# Substitutions in a nanobody against a RelE/StbE family toxin

The target was a bacterial RelE/StbE family toxin, the toxic partner in a toxin–antitoxin addiction module. The site comprised a strand near its N-terminus, the helices that follow, and a patch toward its C-terminus.

Target sequence: MVYQIVILSKAFHSLESLDKLTAKRILDKLSWLSQNFDNITHSPLKDAFSGTYKLRVGEWRVIYSFDVDKRVITVHLIGHRRDIYKLH

Starting nanobody: QVQLQESGGGLVQPGGSLRLSCAASGFSSPFNQMYWVRQAPEKGLEWVSAIIGRGSITYYKDSVKGRFTVSRDNAKNTLYLQMNSLKPEDAAQYYCAKLDVTEGKWRIYRGQGTQVTVSS

Folding the sequences together gives this model.
Amino acid sequence: MVYQIVILSKAFHSLESLDKLTAKRILDKLSWLSQNFDNITHSPLKDAFSGTYKLRVGEWRVIYSFDVDKRVITVHLIGHRRDIYKLH
Amino acid sequence: QVQLQESGGGLVQPGGSLRLSCAASGFSSPFNQMYWVRQAPEKGLEWVSAIIGRGSITYYKDSVKGRFTVSRDNAKNTLYLQMNSLKPEDAAQYYCAKLDVTEGKWRIYRGQGTQVTVSS
Repeated sequence: MVYQIVILSKAFHSLESLDKLTAKRILDKLSWLSQNFDNITHSPLKDAFSGTYKLRVGEWRVIYSFDVDKRVITVHLIGHRRDIYKLH
Repeated sequence: QVQLQESGGGLVQPGGSLRLSCAASGFSSPFNQMYWVRQAPEKGLEWVSAIIGRGSITYYKDSVKGRFTVSRDNAKNTLYLQMNSLKPEDAAQYYCAKLDVTEGKWRIYRGQGTQVTVSS
């Protein structure tokens, strides 16, 4: 089942500030996530990030949540693996 | 080709109202995600609102909840932002943006913007 993607404030700003190639790679992986949502094992996060999941794109991470009833993936954060967990 | 064009900006007094429009064309689906973002002088881009699905699911920045209403007319491919109770802090260049599929991949598109000025 194909999910729709909404990109929230912090993640939207990150995409706009990244170089075009990196932003393209992240959006391509998000497209893959949307198309394959039901067929993958999602990687849950713990503690302060409980209720969200991570998507790896090279050195970059996407922090997302989802609503199965609305078929919506919500992207909360996008950042480099060294910095992403400092942004909440 | 994908095109977004904002209109409806102008000068209003504090407490006033404006309705922004965003004409969209060339997109593969009317149900893809659309956004209002804004940028004030010497500030970064600020996400304001999102609308997804057929227009029934909306999101707002906390500081505009209850004052701004995002909507769309799917037959006209037009996105709207009704802004009420405008404050000086709302003055900015307003852009619409759309997340849509091009050649099987998601892309973000943004228009040229329309200026909102709030002065007493």

All structures and binding effects were computed rather than measured, and they may be mistaken. Numbering is sequential along each chain, with no antibody scheme. Each step was made from, and compared with, the best design so far, called the reference.

## 1. Y35A

Predicted binding after Y35A was weaker. Tyr35 in CDR1 had rested against target Val6, Ile7 and Phe12 and hydrogen-bonded to the Ile7 backbone. Alanine has neither ring nor hydroxyl, which probably explains why the variant could not be placed reliably.

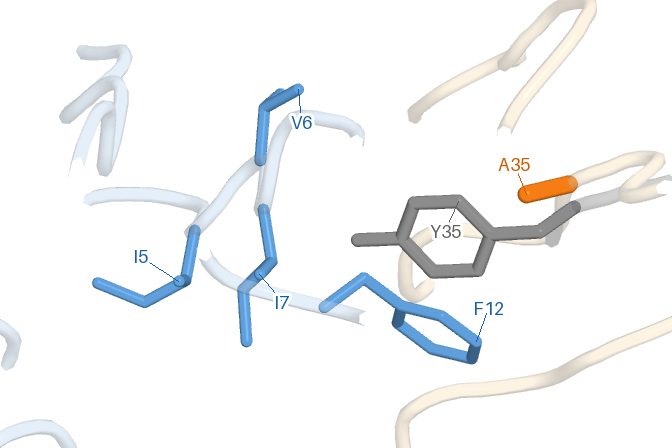
Y35A beside target Val6, Ile7 and Phe12, with the old side chain gray, the new one orange and target residues blue. Only one of the repeated predictions is pictured each time, with dashes for its possible hydrogen bonds; the text counts only contacts that most of the models share.

## 2. F31R/Q33I/I57D

Adding F31R/Q33I/I57D was expected to make binding much weaker. Binder Gln33 had hydrogen-bonded to the target's Ile5 backbone, Ile57 had met target Lys70, and Phe31 had no steady partner. An isoleucine side chain cannot supply that bond, but the variant's placement was uncertain and no substitution could be blamed alone.

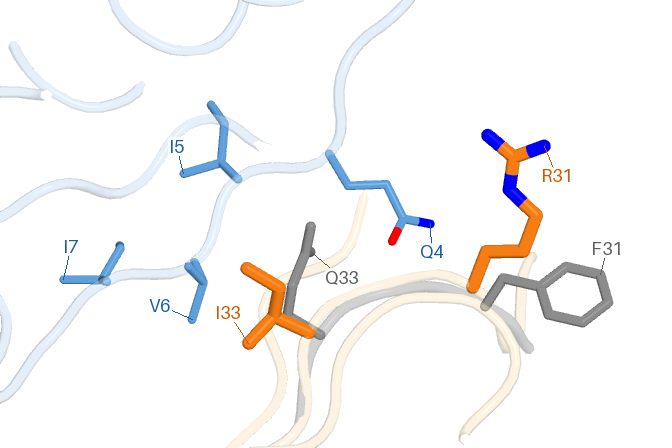
Q33I and F31R, overlaid on the reference pose, near target Gln4 through Ile7.

## 3. W106F

Introducing W106F left predicted binding about the same. Trp106 in CDR3 had contacted target Ser31, and phenylalanine reached Ile5 and Leu27 as well. A smaller aromatic ring apparently sufficed, but the extra contacts brought no advantage and tryptophan stayed.

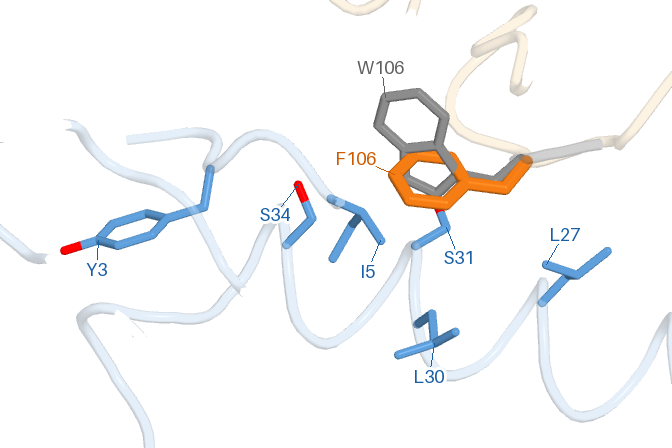
W106F among target Ile5, Leu27 and Ser31.

## 4. F31Q/A50Y/I52Y

For F31Q/A50Y/I52Y, the computed call was worse. Ile52 in CDR2 had covered target Val6 and Val72, while binder Ala50 grazed Val6 and Phe31 had no regular contact. The tyrosines may have crowded the strand, though no dependable model of the complex emerged to show it.

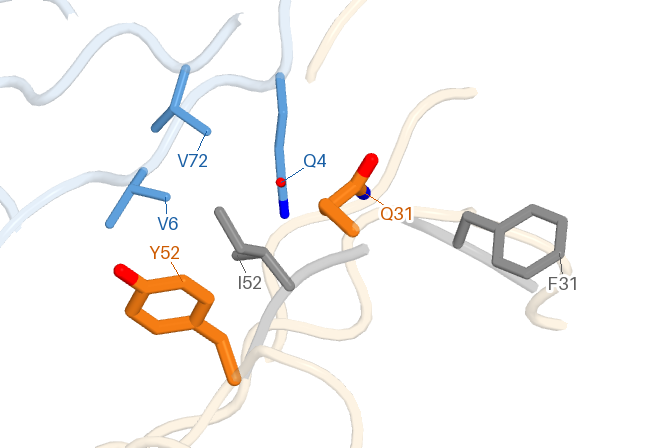
I52Y and F31Q with target Gln4, Val6 and Val72.

## 5. I52F/A97L/I108F

Modelled binding after I52F/A97L/I108F was far weaker. Binder Ile108 had leaned on target Phe12, Ala97 had just reached it, and Ile52 had lain over the target valines. Each substitution added hydrophobic bulk, so overfilling was plausible, but the resulting geometry was unresolved.

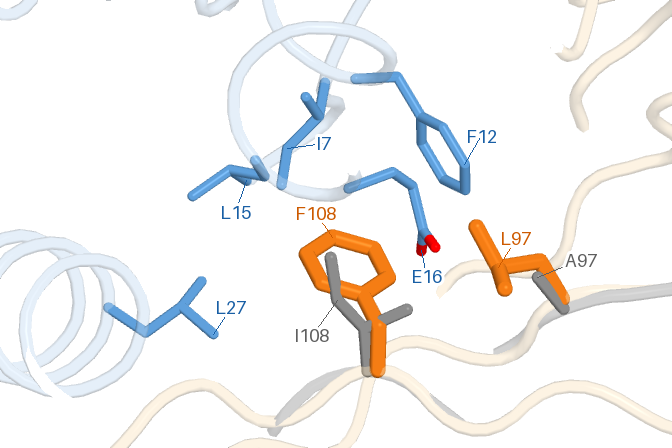
I108F and A97L, overlaid on the reference pose, near target Phe12, Leu15 and Glu16.

## 6. A50Y

Adding A50Y alone was predicted to weaken binding greatly. Ala50 in CDR2 had only brushed target Val6, yet with tyrosine the nanobody found no convincing position. A light contact need not mean spare room, and the ring probably did not fit. Why the loss was milder in step 4, which also included A50Y, was unclear.

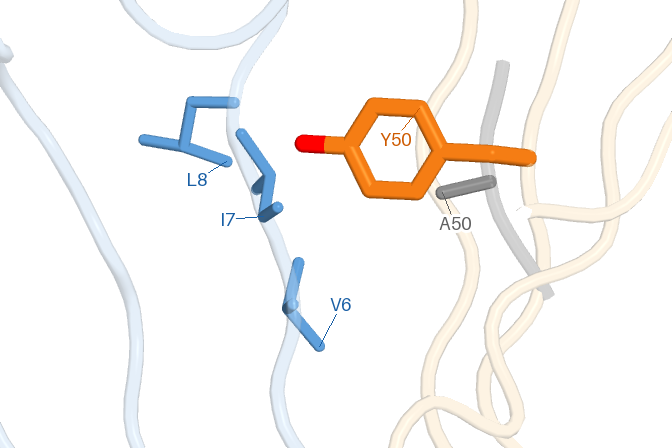
A50Y beside target Val6, Ile7 and Leu8.

## 7. Q33K/Y35V/I52W

Introducing Q33K/Y35V/I52W lowered predicted binding. It replaced the side chains that had hydrogen-bonded to the backbone of target Ile5 and Ile7, and enlarged the one over Val6 and Val72. Any of these changes could have contributed to the poorly defined complex.

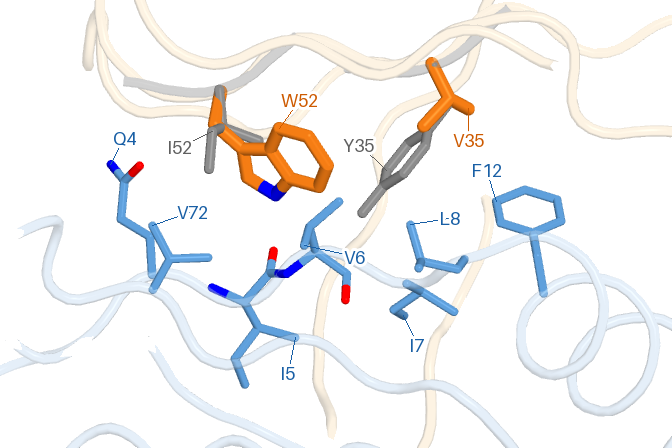
I52W and Y35V, overlaid on the reference pose, with target Val6, Ile7, Phe12 and Val72.

## 8. G104S

For G104S, the computed call was better. Gly104 in CDR3 had no consistent partner, and serine only skimmed target Asp28, too little to explain the gain. Serine is less flexible than glycine and may have steadied the loop. This variant became the reference.

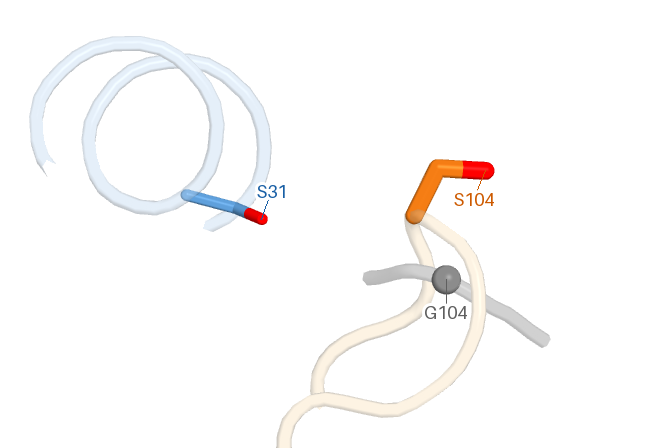
G104S shown with target Ser31.

## 9. I52K

Predicted binding after I52K was much weaker. Binder Ile52 had sat on target Val6 and Val72, whereas the lysine variant had no trustworthy placement. Burying a charge against valines is costly, a likely reason for the loss.

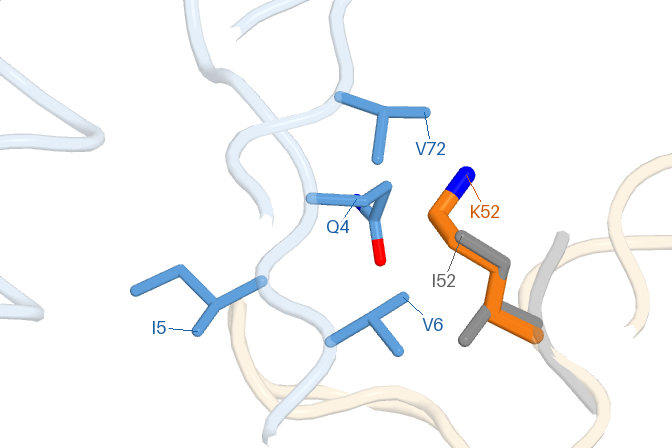
I52K near target Gln4, Val6 and Val72.

## 10. I57T

Adding I57T was expected to make binding weaker. Ile57 in CDR2 had lain against target Lys70, which threonine scarcely reached. Lysine's long hydrocarbon stem offers a packing surface, and the smaller, more polar threonine probably covered it less well.

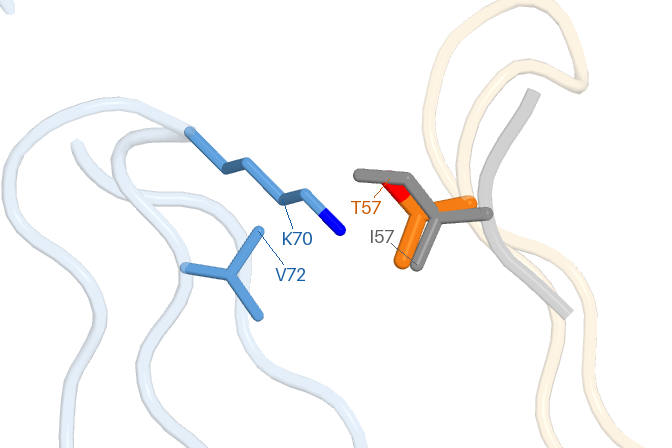
I57T beside target Lys70 and Val72.

## 11. Y35L/Y59M/S104H

Introducing Y35L/Y59M/S104H sharply lowered predicted binding. Binder Tyr35 had bonded to the target's Ile7 backbone and contacted Phe12, Tyr59 had covered target Val6 and Leu8, and Ser104 had been marginal. Losing the tyrosines seemed the likelier cause, but the effects were not separated and the new arrangement was uncertain.

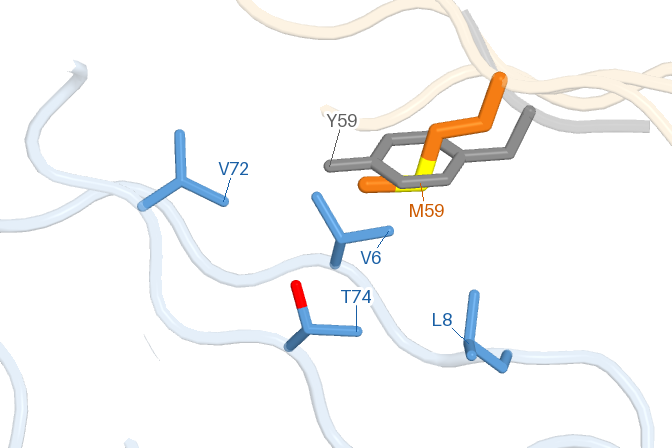
Y59M with target Val6, Leu8, Val72 and Thr74.

## 12. S104N

For S104N, the prediction came out worse. Serine's glancing contact with target Asp28 gave way to an equally faint one with Lys24. These contacts did not explain the decline, and serine stayed.

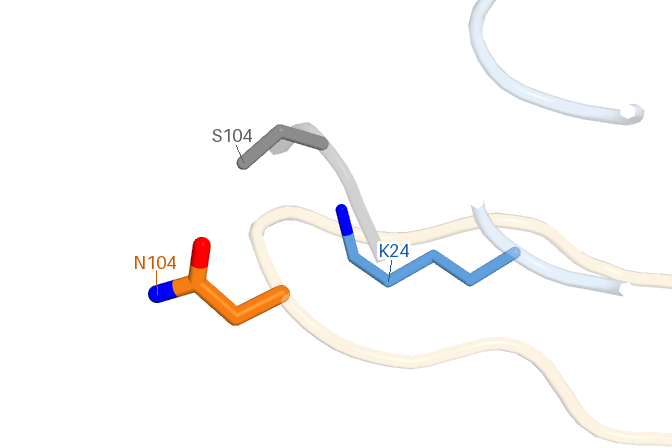
S104N near target Lys24, with the reference binder overlaid on the new pose.

## 13. R54D

Predicted binding after R54D was far stronger. Arg54 in CDR2 had lacked a steady partner, whereas aspartate hydrogen-bonded to target Gln4 through both its backbone and its side chain. Packing also spread: binder Phe31 gained target Ser31, binder Gln33 gained target Val6, and binder Ile52 gained target Gln4. A short hydrogen-bond acceptor suits a glutamine amide, and securing this end of the strand may have seated the neighbouring loops more closely. The reference now carried R54D/G104S.

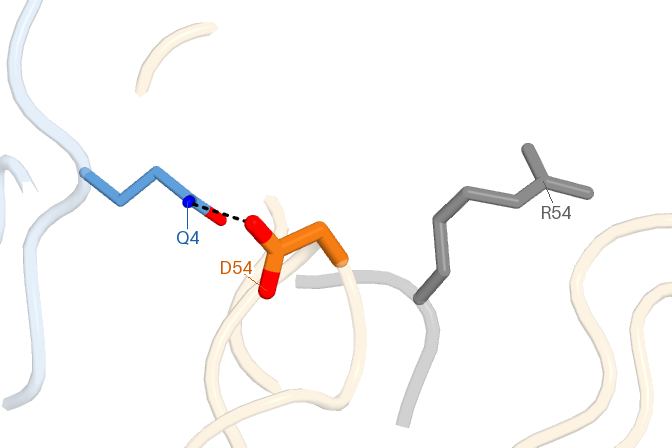
R54D beside target Gln4.

## 14. S104Y

Adding S104Y made essentially no difference to expected binding. Both serine and tyrosine merely grazed target Lys24, suggesting a rim position with room for a ring but little use for it. Serine was retained.

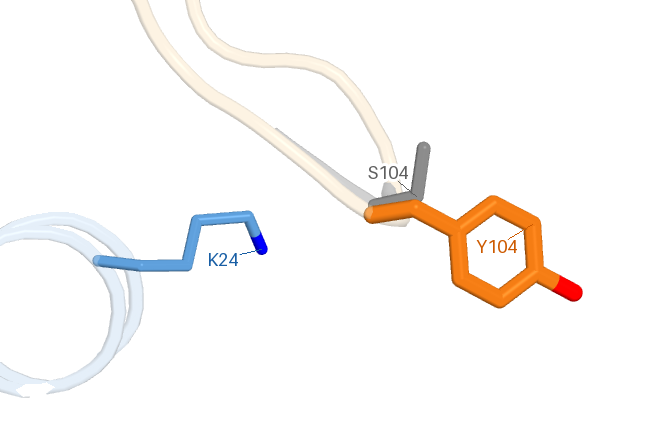
S104Y near target Lys24.

## 15. I57V/E103S/K105S

Introducing I57V/E103S/K105S raised predicted binding. Binder Val57 kept its contact with target Lys70 but lost the one that isoleucine had by then made with Val72. In CDR3, Ser103 preserved a hydrogen bond from its own backbone to target Lys24, and position 105 still only brushed that lysine. The contacts did not account for the gain, and no substitution was tested alone. All three entered the reference.

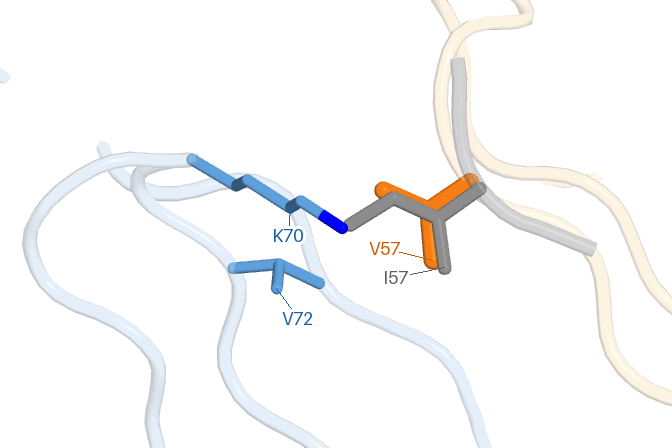
I57V beside target Lys70 and Val72.

## 16. L99W

For L99W, the computed call was worse. Leu99 in CDR3 had rested on target Leu27, while tryptophan reached Ile7, Phe12 and Leu15 instead. Binder Gln33 gained a hydrogen bond to the target's Ile5 backbone, and the backbone of binder Trp47 gained one to target His13. However, binder Phe31 and Ile52 lost target Ser31 and Val6, respectively, and the Asp54 backbone let go of target Gln4. The larger ring seemed to shift the nanobody at a net cost.

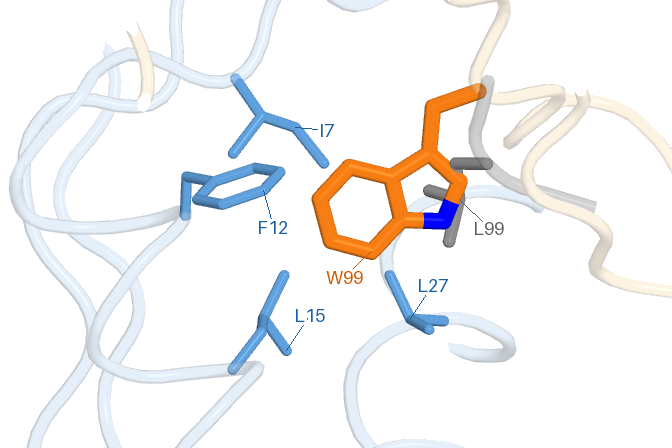
L99W among target Ile7, Phe12, Leu15 and Leu27.

## 17. Q33N/S104Y/W106Q

Modelled binding after Q33N/S104Y/W106Q was far weaker. In this reference, binder Trp106 lay along target Lys20, Ala23, Lys24 and Leu27 and hydrogen-bonded to the Lys20 backbone. Glutamine held none of these contacts. Binder Asn33 kept target Val6 and traded packing against Ile5 for a bond to its backbone, while Tyr104 remained peripheral. Elsewhere, binder Ile52 lost target Gln4 and Val6, and Asp54 lost its backbone bond to Gln4. Removing the tryptophan was the likeliest cause, although Q33N could not be excluded.

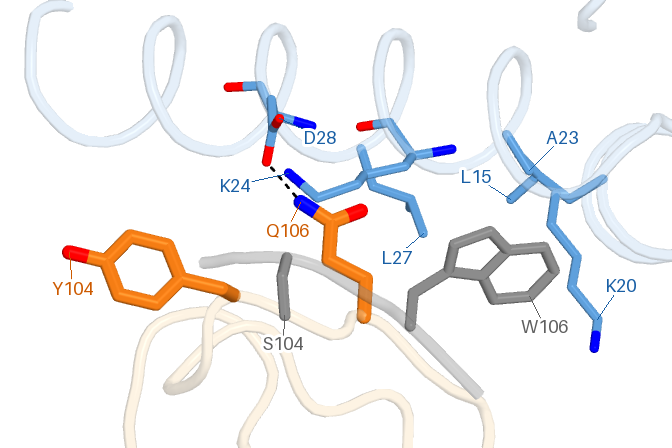
W106Q and S104Y with target Lys20, Ala23, Lys24 and Leu27.

## The final design and what the target favored

The best design came from step 15 and carried R54D/I57V/E103S/G104S/K105S. Its predicted binding was far stronger than that of the start, and its interface was modelled with confidence.

Final nanobody: QVQLQESGGGLVQPGGSLRLSCAASGFSSPFNQMYWVRQAPEKGLEWVSAIIGDGSVTYYKDSVKGRFTVSRDNAKNTLYLQMNSLKPEDAAQYYCAKLDVTSSSWRIYRGQGTQVTVSS

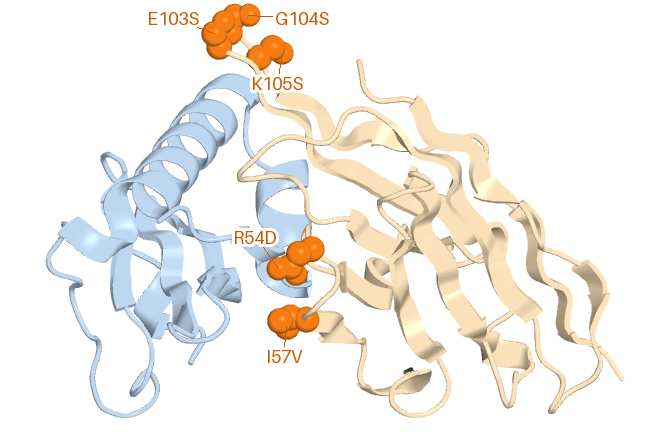
The final complex, with the target pale blue, the binder pale orange and side chains that differ from the start as orange spheres.

Along the target strand, the predictions favored hydrogen bonding combined with close packing. Binder Tyr35 and framework Trp47 bonded to the target's Ile7 backbone and, with Val37 and Ile108, surrounded target Phe12. Binder Gln33, Ile52 and Tyr59 covered target Val6, while Asp54 engaged target Gln4. Single substitutions supported tyrosine at 35, a small residue at 50, aliphatic side chains at 52 and 57, and aspartate at 54.

On the helical face around target Lys24 and Leu27, the models favored leucine over tryptophan at binder position 99, and probably an aromatic ring at 106. The backbones of binder Thr102 and Ser103 bonded to target Lys24, and framework Arg110 formed a salt bridge with target Glu16, although the value of these contacts went untested. At 104, serine outranked glycine and asparagine and matched tyrosine.

The predictions argued against stripping the ring from position 35, adding bulk at 50 or 99, and placing lysine at 52 or threonine at 57. No step that enlarged a core side chain improved computed binding, which suggested that fit mattered more here than added hydrophobic surface.